Biochemist: How does a small helical protein grip a site made mostly of loops, where aromatic rings lie beside acidic side chains? The target is a DUF4268 domain-containing protein from Cytophagales.

Target sequence: MKFISPSGSFEFSILGYGTKTTNWRERNNLLCQVSTIWRQQHDSQAAPLQTWEVGRLLSGLRSLWSKAANHVALTFSEPGLSLEATALPNDKYRLQIQLDHALTPVWHRYPDFPVELEMMLSRTQLQDAIRDLSGQLATYPER

Starting minibinder: MSLAEQVYAKALREAERRGPRAAREVREFYARFIEILIRDGVSDEERARLLSRAFFRILRENQ

This is the structural model for those sequences.
């Protein structure tokens, strides 16, 4: 799932399941990656999440696109990641992503402070993100 | 009152509603970092933005 703005980008990718085991306690562990480009500086960090957490993110984005909700705030078992999205007039969306703790980008000057990335999305950009995230989760479903 | 001080006062009031641990963390964070930001020449507006993000994290983690 990739969000692009004039000043940078944010990308979330599922790399695979976090374990080889089908143990019911661990089989939904995902190894994910958070990648940022901001003012031409690059960072990439590993983000362990669960399949249902990615599912909750997908459901949240779908609810904004369908206009079932006008605001979504998401936190994860990975404490360094949070995402907030707000529907705006004219089918625009304000996306706010916080990166903190283990996800703090190397380009951030003040590592004791969270990074916040703000992006303005069109309805088409949100739809493309939903489609991509749905495809990724279909490859690594809750099991 | 500066923007950074306004952000601090608002965050401290919310932290006090949540308990003494949250209030202590907000006070200690501000005391530790405000002078660093001033020393580095960070504007009042940018100091307020940085602090607002940090206090939001502290408050979220002390629910």
């Amino acid at each position: 799932m990739k969000f692009i703005s004039p000043s940078g980008s944010f990308e979330f990718s599922i790399l695979g399941y976090g374990t080889k085991t089908t143990n019911w306690r661990e089989r939904n562990n995902l190894l994910c990656q958070v990648s940022t480009i901001w003012r031409q500086q690059h960072d990439s960090q590993a983000a362990p999440l669960q399949t249902w957490e990615v599912g909750r993110l997908l459901s949240g984005l779908r609810s904004l696109w369908s206009k079932a909700a006008n605001h979504v705030a998401l936190t994860f078992s990975e404490p360094g990641l949070s995402l907030e999205a707000t529907a705006l007039p004219n089918d625009k969306y304000r996306l706010q992503i916080q990166l903190d703790h283990a996800l703090t980008p190397v380009w951030h000057r003040y590592p004791d402070f969270p990074v916040e990335l703000e992006m303005m999305l069109s309805r088409t950009q949100l739809q493309d993100a939903i489609r991509d995230l749905s495809g990724q989760l279909a490859t690594y479903p809750e099991r | 009152m500066s923007l950074a001080e306004q952000v601090y006062a608002k965050a401290l009031r919310e932290a006090e509603r949540r308990g003494p641990r949250a209030a202590r963390e907000v006070r200690e964070f501000y005391a530790r970092f405000i002078e660093i930001l001033i020393r580095d020449g960070v504007s009042d507006e940018e100091r307020a933005r940085l602090l607002s993000r940090a206090f939001f994290r502290i408050l979220r983690e002390n629910q």

Structural biologist: It has to cover the rings while leaving the charges with partners or water. Here, binder helices 2 and 3 meet the target's Y110, F113 and P114, amid its acidic D100, D112 and E116. All the structures and binding changes we discuss are computed predictions, not observations.

Biochemist: What do the binder replacements L37→D, R53→K and R57→K do to binding?

Structural biologist: Predicted binding becomes much weaker, with no reliable bound structure. L37 rests against target Y110 and F113, where a charge is probably costly to bury. The lysines stay positive but may not reproduce the arginines' salt bridges to target E116 and D100.

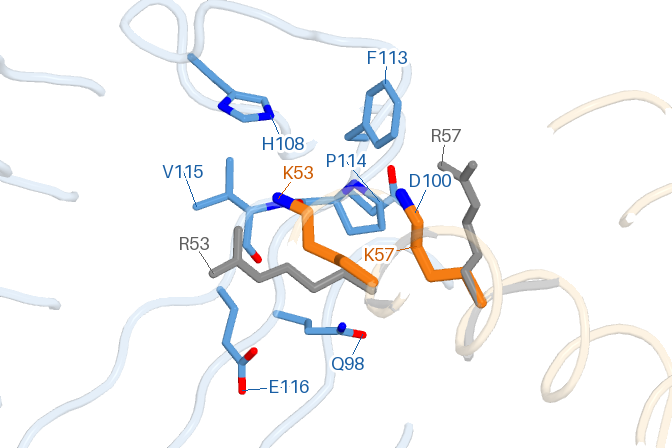
R57→K and R53→K, overlaid on the earlier pose near target D100 and E116, with old side chains gray, new ones orange and target residues blue. These views use one predicted model apiece and draw its polar contacts as dashes; a bond that most other predictions lack is treated as absent in the text.

Biochemist: Should the F29→L mutant bind worse than our working design, the starting sequence?

Structural biologist: Yes, it is predicted to bind far worse, and its placement is uncertain. F29, on helix 2, lies against target D112 and F113. Leucine is also hydrophobic, so the ring's shape seems to matter.

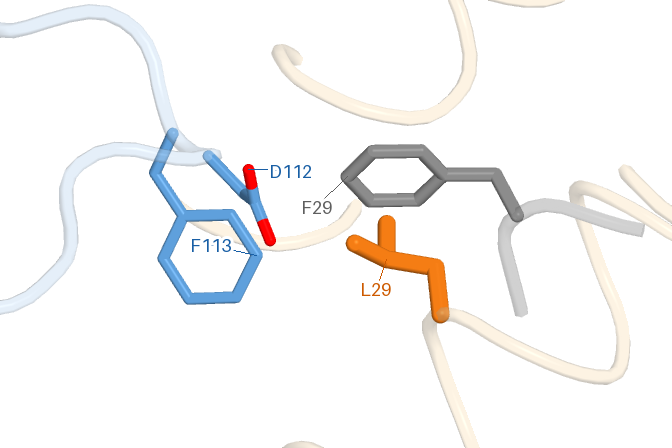
F29→L beside target D112 and F113.

Biochemist: How would you characterise V42→F, R53→K and E61→K together?

Structural biologist: Modelled binding is impaired. Originally, loop residue V42 touches target Y110, R53 pairs with target E116, and E61 hydrogen-bonds to target H101. Without a dependable mutant complex, I cannot say which contact suffers.

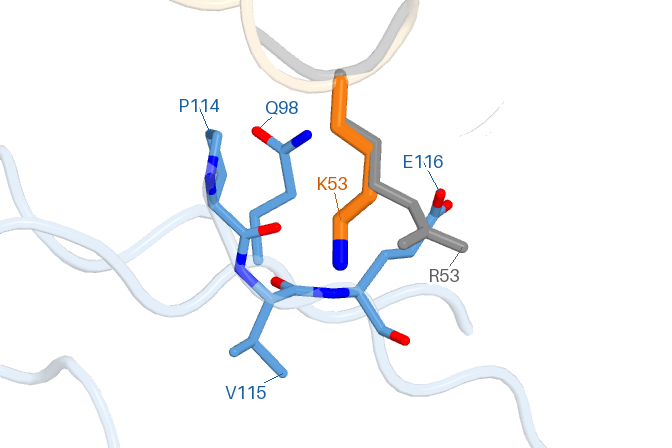
R53→K, overlaid on the earlier pose near target P114 and E116.

Biochemist: Do F29→I, L50→M and R57→I make the binder stickier?

Structural biologist: No, much less sticky by prediction, with no clear docking arrangement. F29 and L50 both border target F113. Besides the lost ring at 29, isoleucine cannot supply R57's salt bridge to target D100 or its hydrogen bond to the target's D112 backbone.

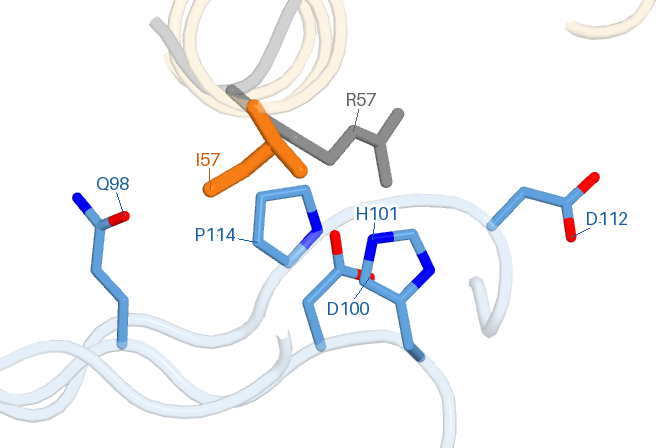
R57→I near target D100, D112 and P114.

Biochemist: Is the interaction likely to be reinforced by F29→P, L50→I and E61→L?

Structural biologist: No, it is expected to be severely undermined. The new contacts are unresolved, but proline could distort helix 2, isoleucine changes the shape offered to target F113, and leucine cannot hydrogen-bond to target H101 as E61 does.

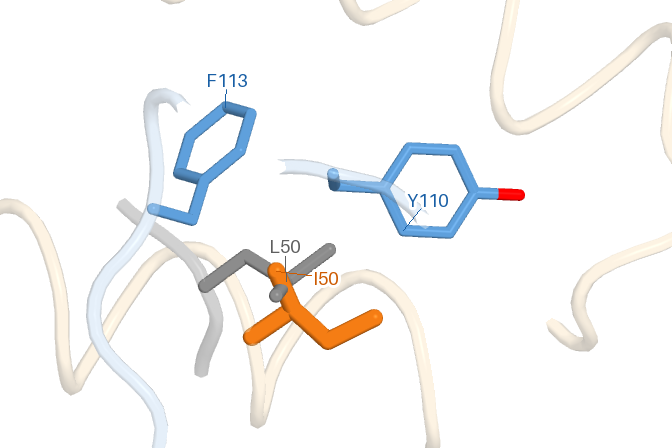
L50→I beside target Y110 and F113.

Biochemist: Would L37→M alone be a gain or a loss?

Structural biologist: A large predicted loss. Leucine's branched tip may fit target Y110 and F113 better than flexible methionine, though there is no trustworthy mutant structure to confirm that.

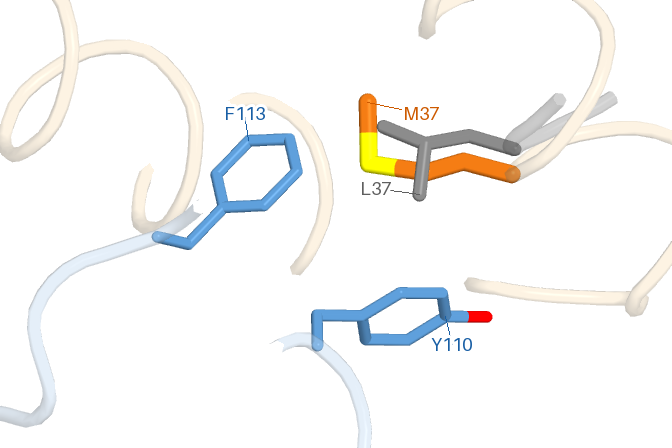
L37→M beside target Y110 and F113.

Biochemist: What follows from A54→I, R57→N and E61→Q, all on helix 3?

Structural biologist: Much weaker computed binding, and no settled geometry. A54 sits against target F113, so isoleucine might crowd that ring. Asparagine is short and neutral, giving up R57's charge pairing with target D100, while glutamine alters the partner for target H101.

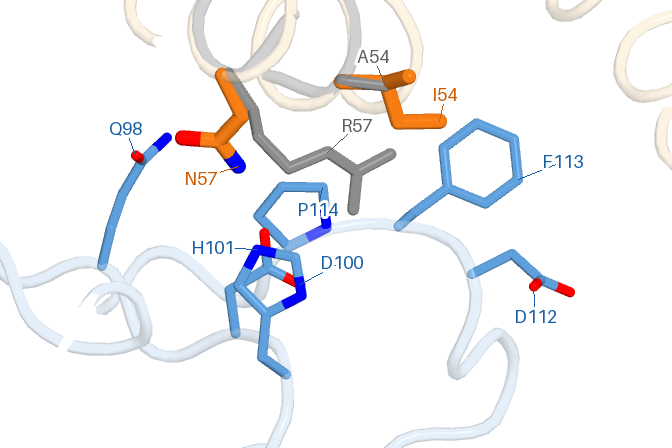
R57→N and A54→I, overlaid on the earlier pose near target D100 and F113.

Biochemist: Should F29→Y bind worse than the working design?

Structural biologist: Yes, far worse in the prediction. Tyrosine adds only a hydroxyl to the ring facing target D112 and F113. That group may lack room or a partner, but the mutant cannot be placed with confidence.

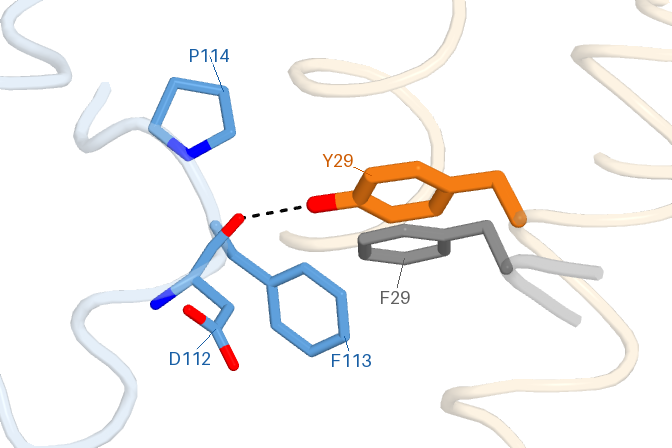
F29→Y near target D112, F113 and P114.

Biochemist: How does L51→F fare?

Structural biologist: Predicted binding improves greatly, and this becomes the working design. Both side chains reach from helix 3 to target F113. The partner is unchanged, so the benefit plausibly comes from fuller packing between two aromatic rings.

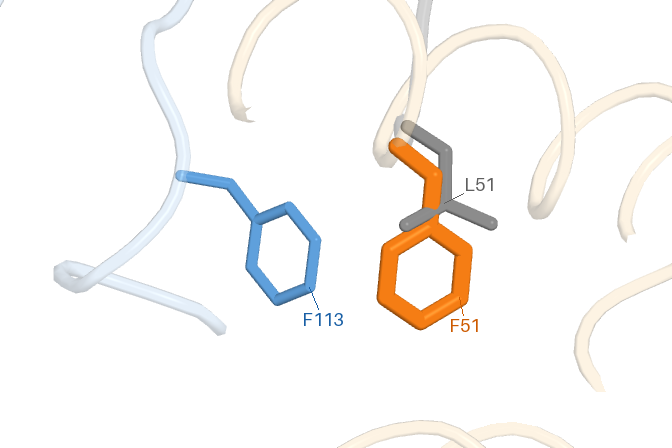
L51→F beside target F113.

Biochemist: Does adding R32→K, L50→M and F56→K make it stickier?

Structural biologist: Yes, it is modelled as stickier, and all three carry forward. M50 touches target Y110 as well as F113, whereas leucine reaches only F113. Positions 32 and 56 have no persistent target contact before or after, and binder D40 stops packing against target R109. Methionine's reach is a possible explanation, but it is not isolated.

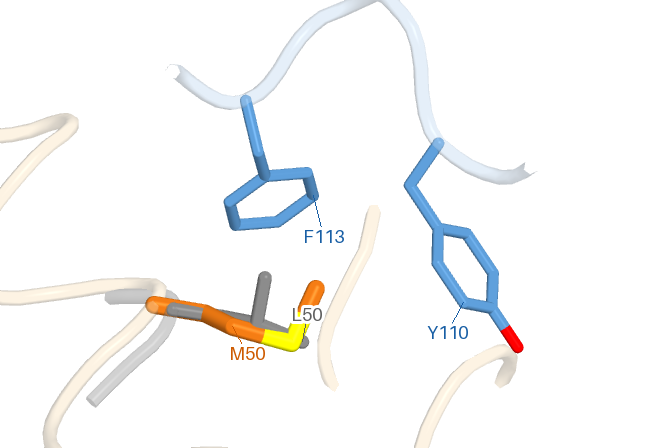
L50→M beside target Y110 and F113.

Biochemist: Are D40→S, F51→Y and R53→F likely to reinforce the interaction?

Structural biologist: No, the prediction has it badly undermined. Serine loses D40's salt bridge to target R109 and hydrogen bond to Y110. Y51 still meets target F113, but F53 touches target E116 without a salt bridge and leaves P114. The binder also shifts, and its R57 and E61 lose target H101.

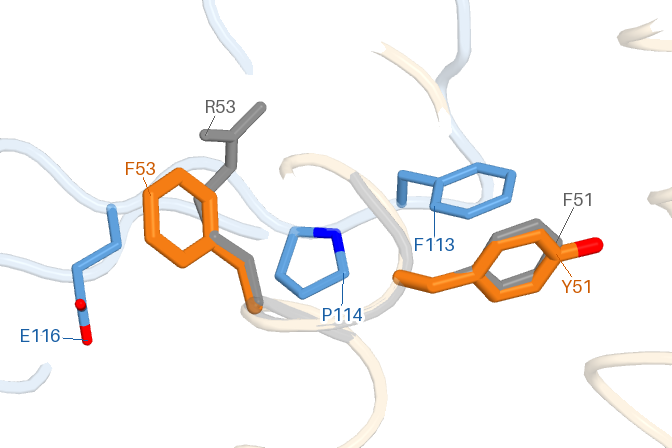
R53→F and F51→Y near target F113, P114 and E116, with the old binder overlaid on the new pose.

Biochemist: Would F29→G, D40→E and R53→G be a gain or a loss?

Structural biologist: A large computed loss. G29 no longer holds target D112 and F113, and E40 only grazes target Y110. G53 trades contacts with target P114 and E116 for a backbone hydrogen bond to Q98. Two glycines may also loosen the helices.

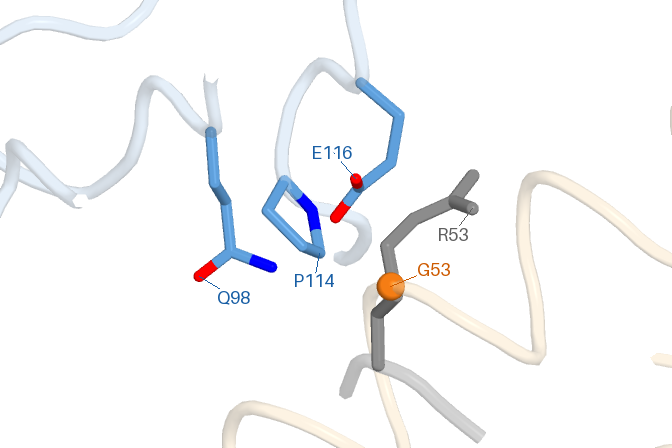
R53→G near target Q98, P114 and E116.

Biochemist: What consequence do A54→L, R57→V and E61→R have?

Structural biologist: Binding is expected to become much weaker. L54 reaches target P114 as well as F113, but V57 barely brushes target D100 and P114, and R61 loses the bond to target H101. Binder F29 also parts from target D112 and F113, so the added bulk may disturb neighbouring packing.

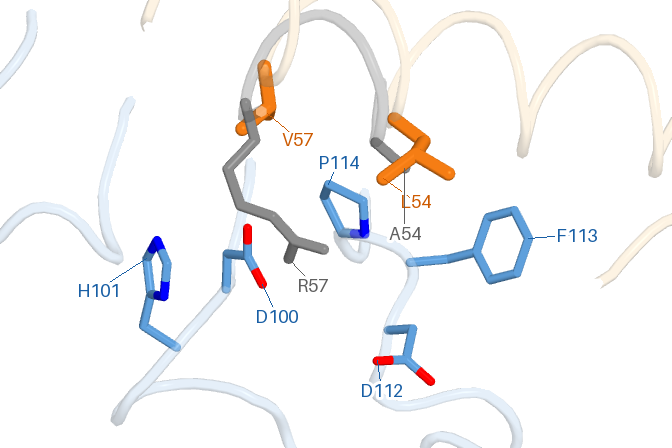
R57→V and A54→L near target D100, F113 and P114.

Biochemist: Should the mutant with F29→M, F33→V and R53→D bind worse?

Structural biologist: Yes, far worse as modelled, with no convincing bound arrangement. Both helix 2 rings facing target D112 and F113 are gone, and aspartate could repel target E116, which arginine attracts.

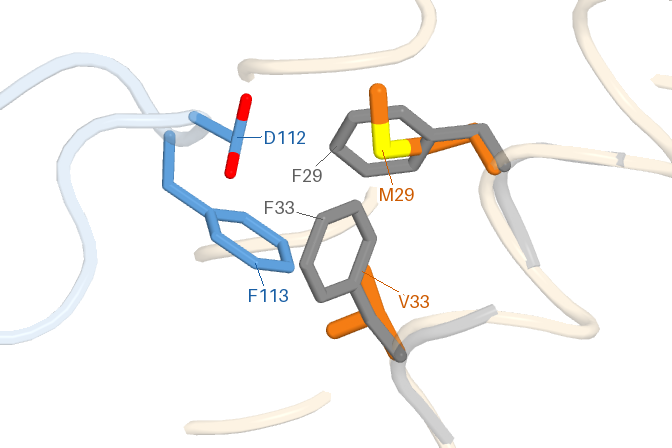
F29→M and F33→V, overlaid on the earlier pose beside target D112 and F113.

Biochemist: How would you describe the outcome of F29→W, L37→F and E61→M?

Structural biologist: Greatly impaired predicted binding. W29 retains target D112 and F113, F37 retains target Y110 and F113, and binder D40 gains packing against target R109. M61 loses the hydrogen bond to target H101. The larger rings may fit poorly, but the contacts alone do not clearly explain so large a drop.

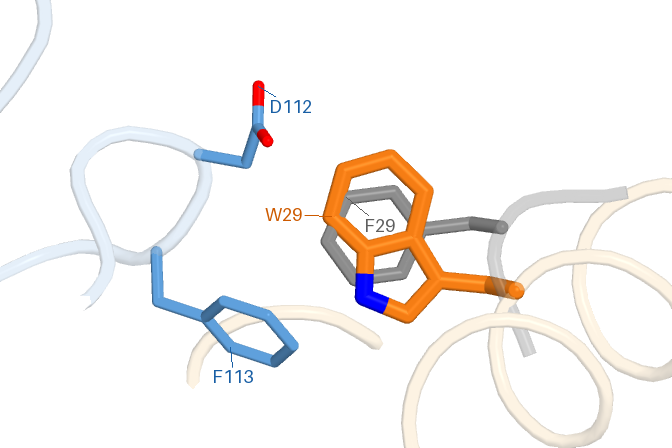
F29→W beside target D112 and F113.

Biochemist: Is the binder stickier with F33→H, V42→L and R53→L?

Structural biologist: Yes, stickier by prediction, and this mutant becomes the working design. H33 stays against target D112 and F113, L42 against target Y110, and L53 against target P114 and E116, though without the salt bridge. Binder K32 now pairs with target D112. Histidine may suit that partly polar patch, but no single replacement can take the credit.

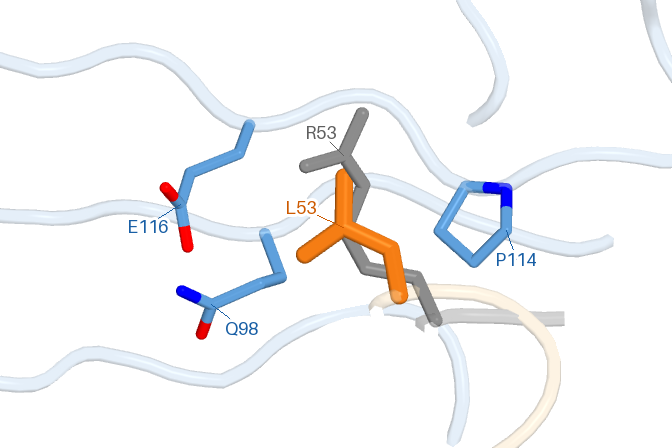
R53→L near target Q98, P114 and E116.

Biochemist: Would M50→L, L53→R and E61→Q reinforce the interaction?

Structural biologist: No, they are predicted to undermine it. L50 loses target Y110, and Q61 has no lasting contact with target H101. R53 touches target P114 and E116 without recovering its salt bridge. Binder D40 gains packing against target R109, apparently too little to compensate.

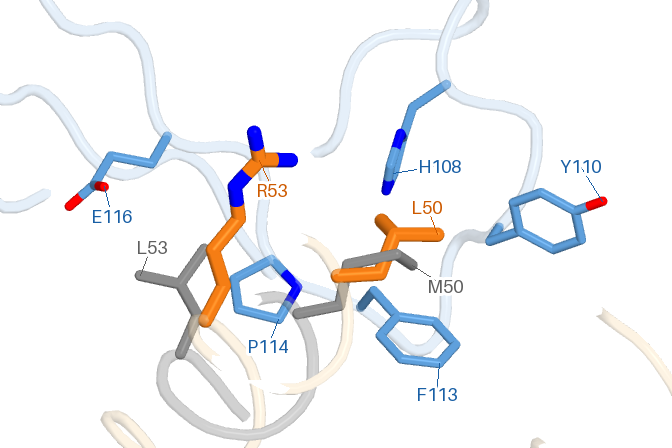
L53→R and M50→L near target Y110, F113, P114 and E116.

Biochemist: Are F29→I, L37→I and L53→F a gain or a loss?

Structural biologist: A large loss in modelled binding. All three keep their target partners, and binder R49 even gains a salt bridge to target E116, so the contacts do not explain it. Isoleucine branches close to the backbone, which might spoil the fit of helix 2 around target F113.

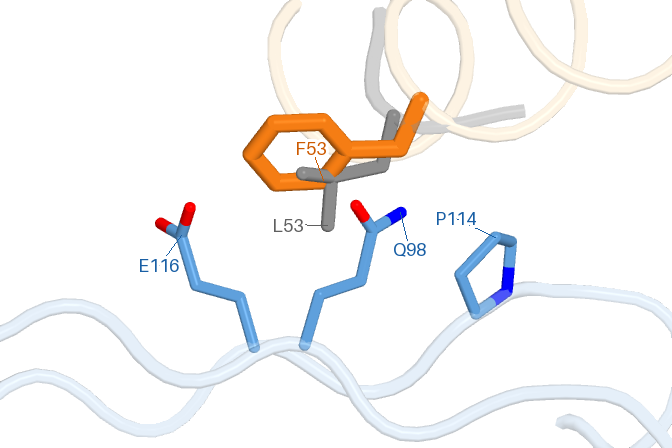
L53→F near target Q98, P114 and E116.

Biochemist: What does F29→N do to binding?

Structural biologist: Computed binding becomes weaker. The small polar side chain only skims target D112 and F113, and binder L37 loses F113 too, although binder R49 pairs with target E116. This suggests that phenylalanine's fit at 29 also supports nearby packing.

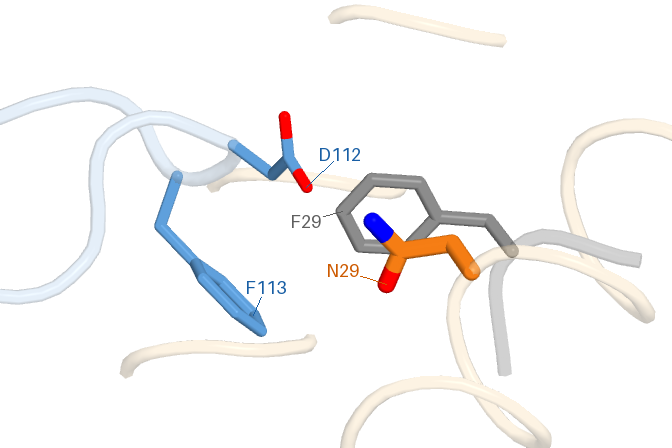
F29→N beside target D112 and F113.

Biochemist: Which design ranks best overall?

Structural biologist: The one carrying R32→K, F33→H, V42→L, L50→M, L51→F, R53→L and F56→K. It is predicted to bind far better than the start, with a confidently modelled interface.

Its sequence: MSLAEQVYAKALREAERRGPRAAREVREFYAKHIEILIRDGLSDEERARMFSLAFKRILRENQ

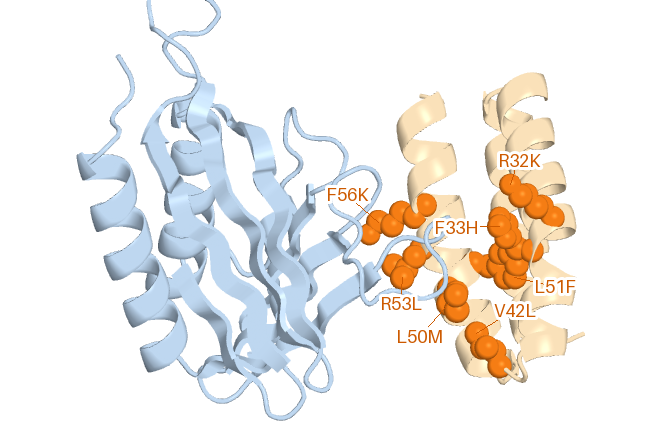
The whole final complex, with the target pale blue, the binder pale orange and side chains that differ from the start as orange spheres.

Biochemist: So what does this target want from a binder?

Structural biologist: The predictions favor a closely fitted, largely hydrophobic pocket around target F113, formed by binder F29, H33, L37, M50, F51 and A54. Single replacements give the firmest evidence: phenylalanine is preferred over leucine, tyrosine or asparagine at 29, leucine over methionine at 37, and phenylalanine over leucine at 51. Support for histidine at 33, a small residue at 54, L42 and M50 against target Y110, and L53 against target P114 comes only from combined replacements.

Around that pocket, the favored design supplies polar partners. Binder R57, K32 and K56 form salt bridges with target D100, D112 and E84, respectively, while binder D40 and E61 hydrogen-bond to target Y110 and H101. A salt bridge from position 53 appears dispensable. The predictions argue against reshaping binder F29 or L37 and, more tentatively, against putting charge or helix breakers in the pocket, crowding position 54, or giving up the polar contacts of D40, R57 and E61.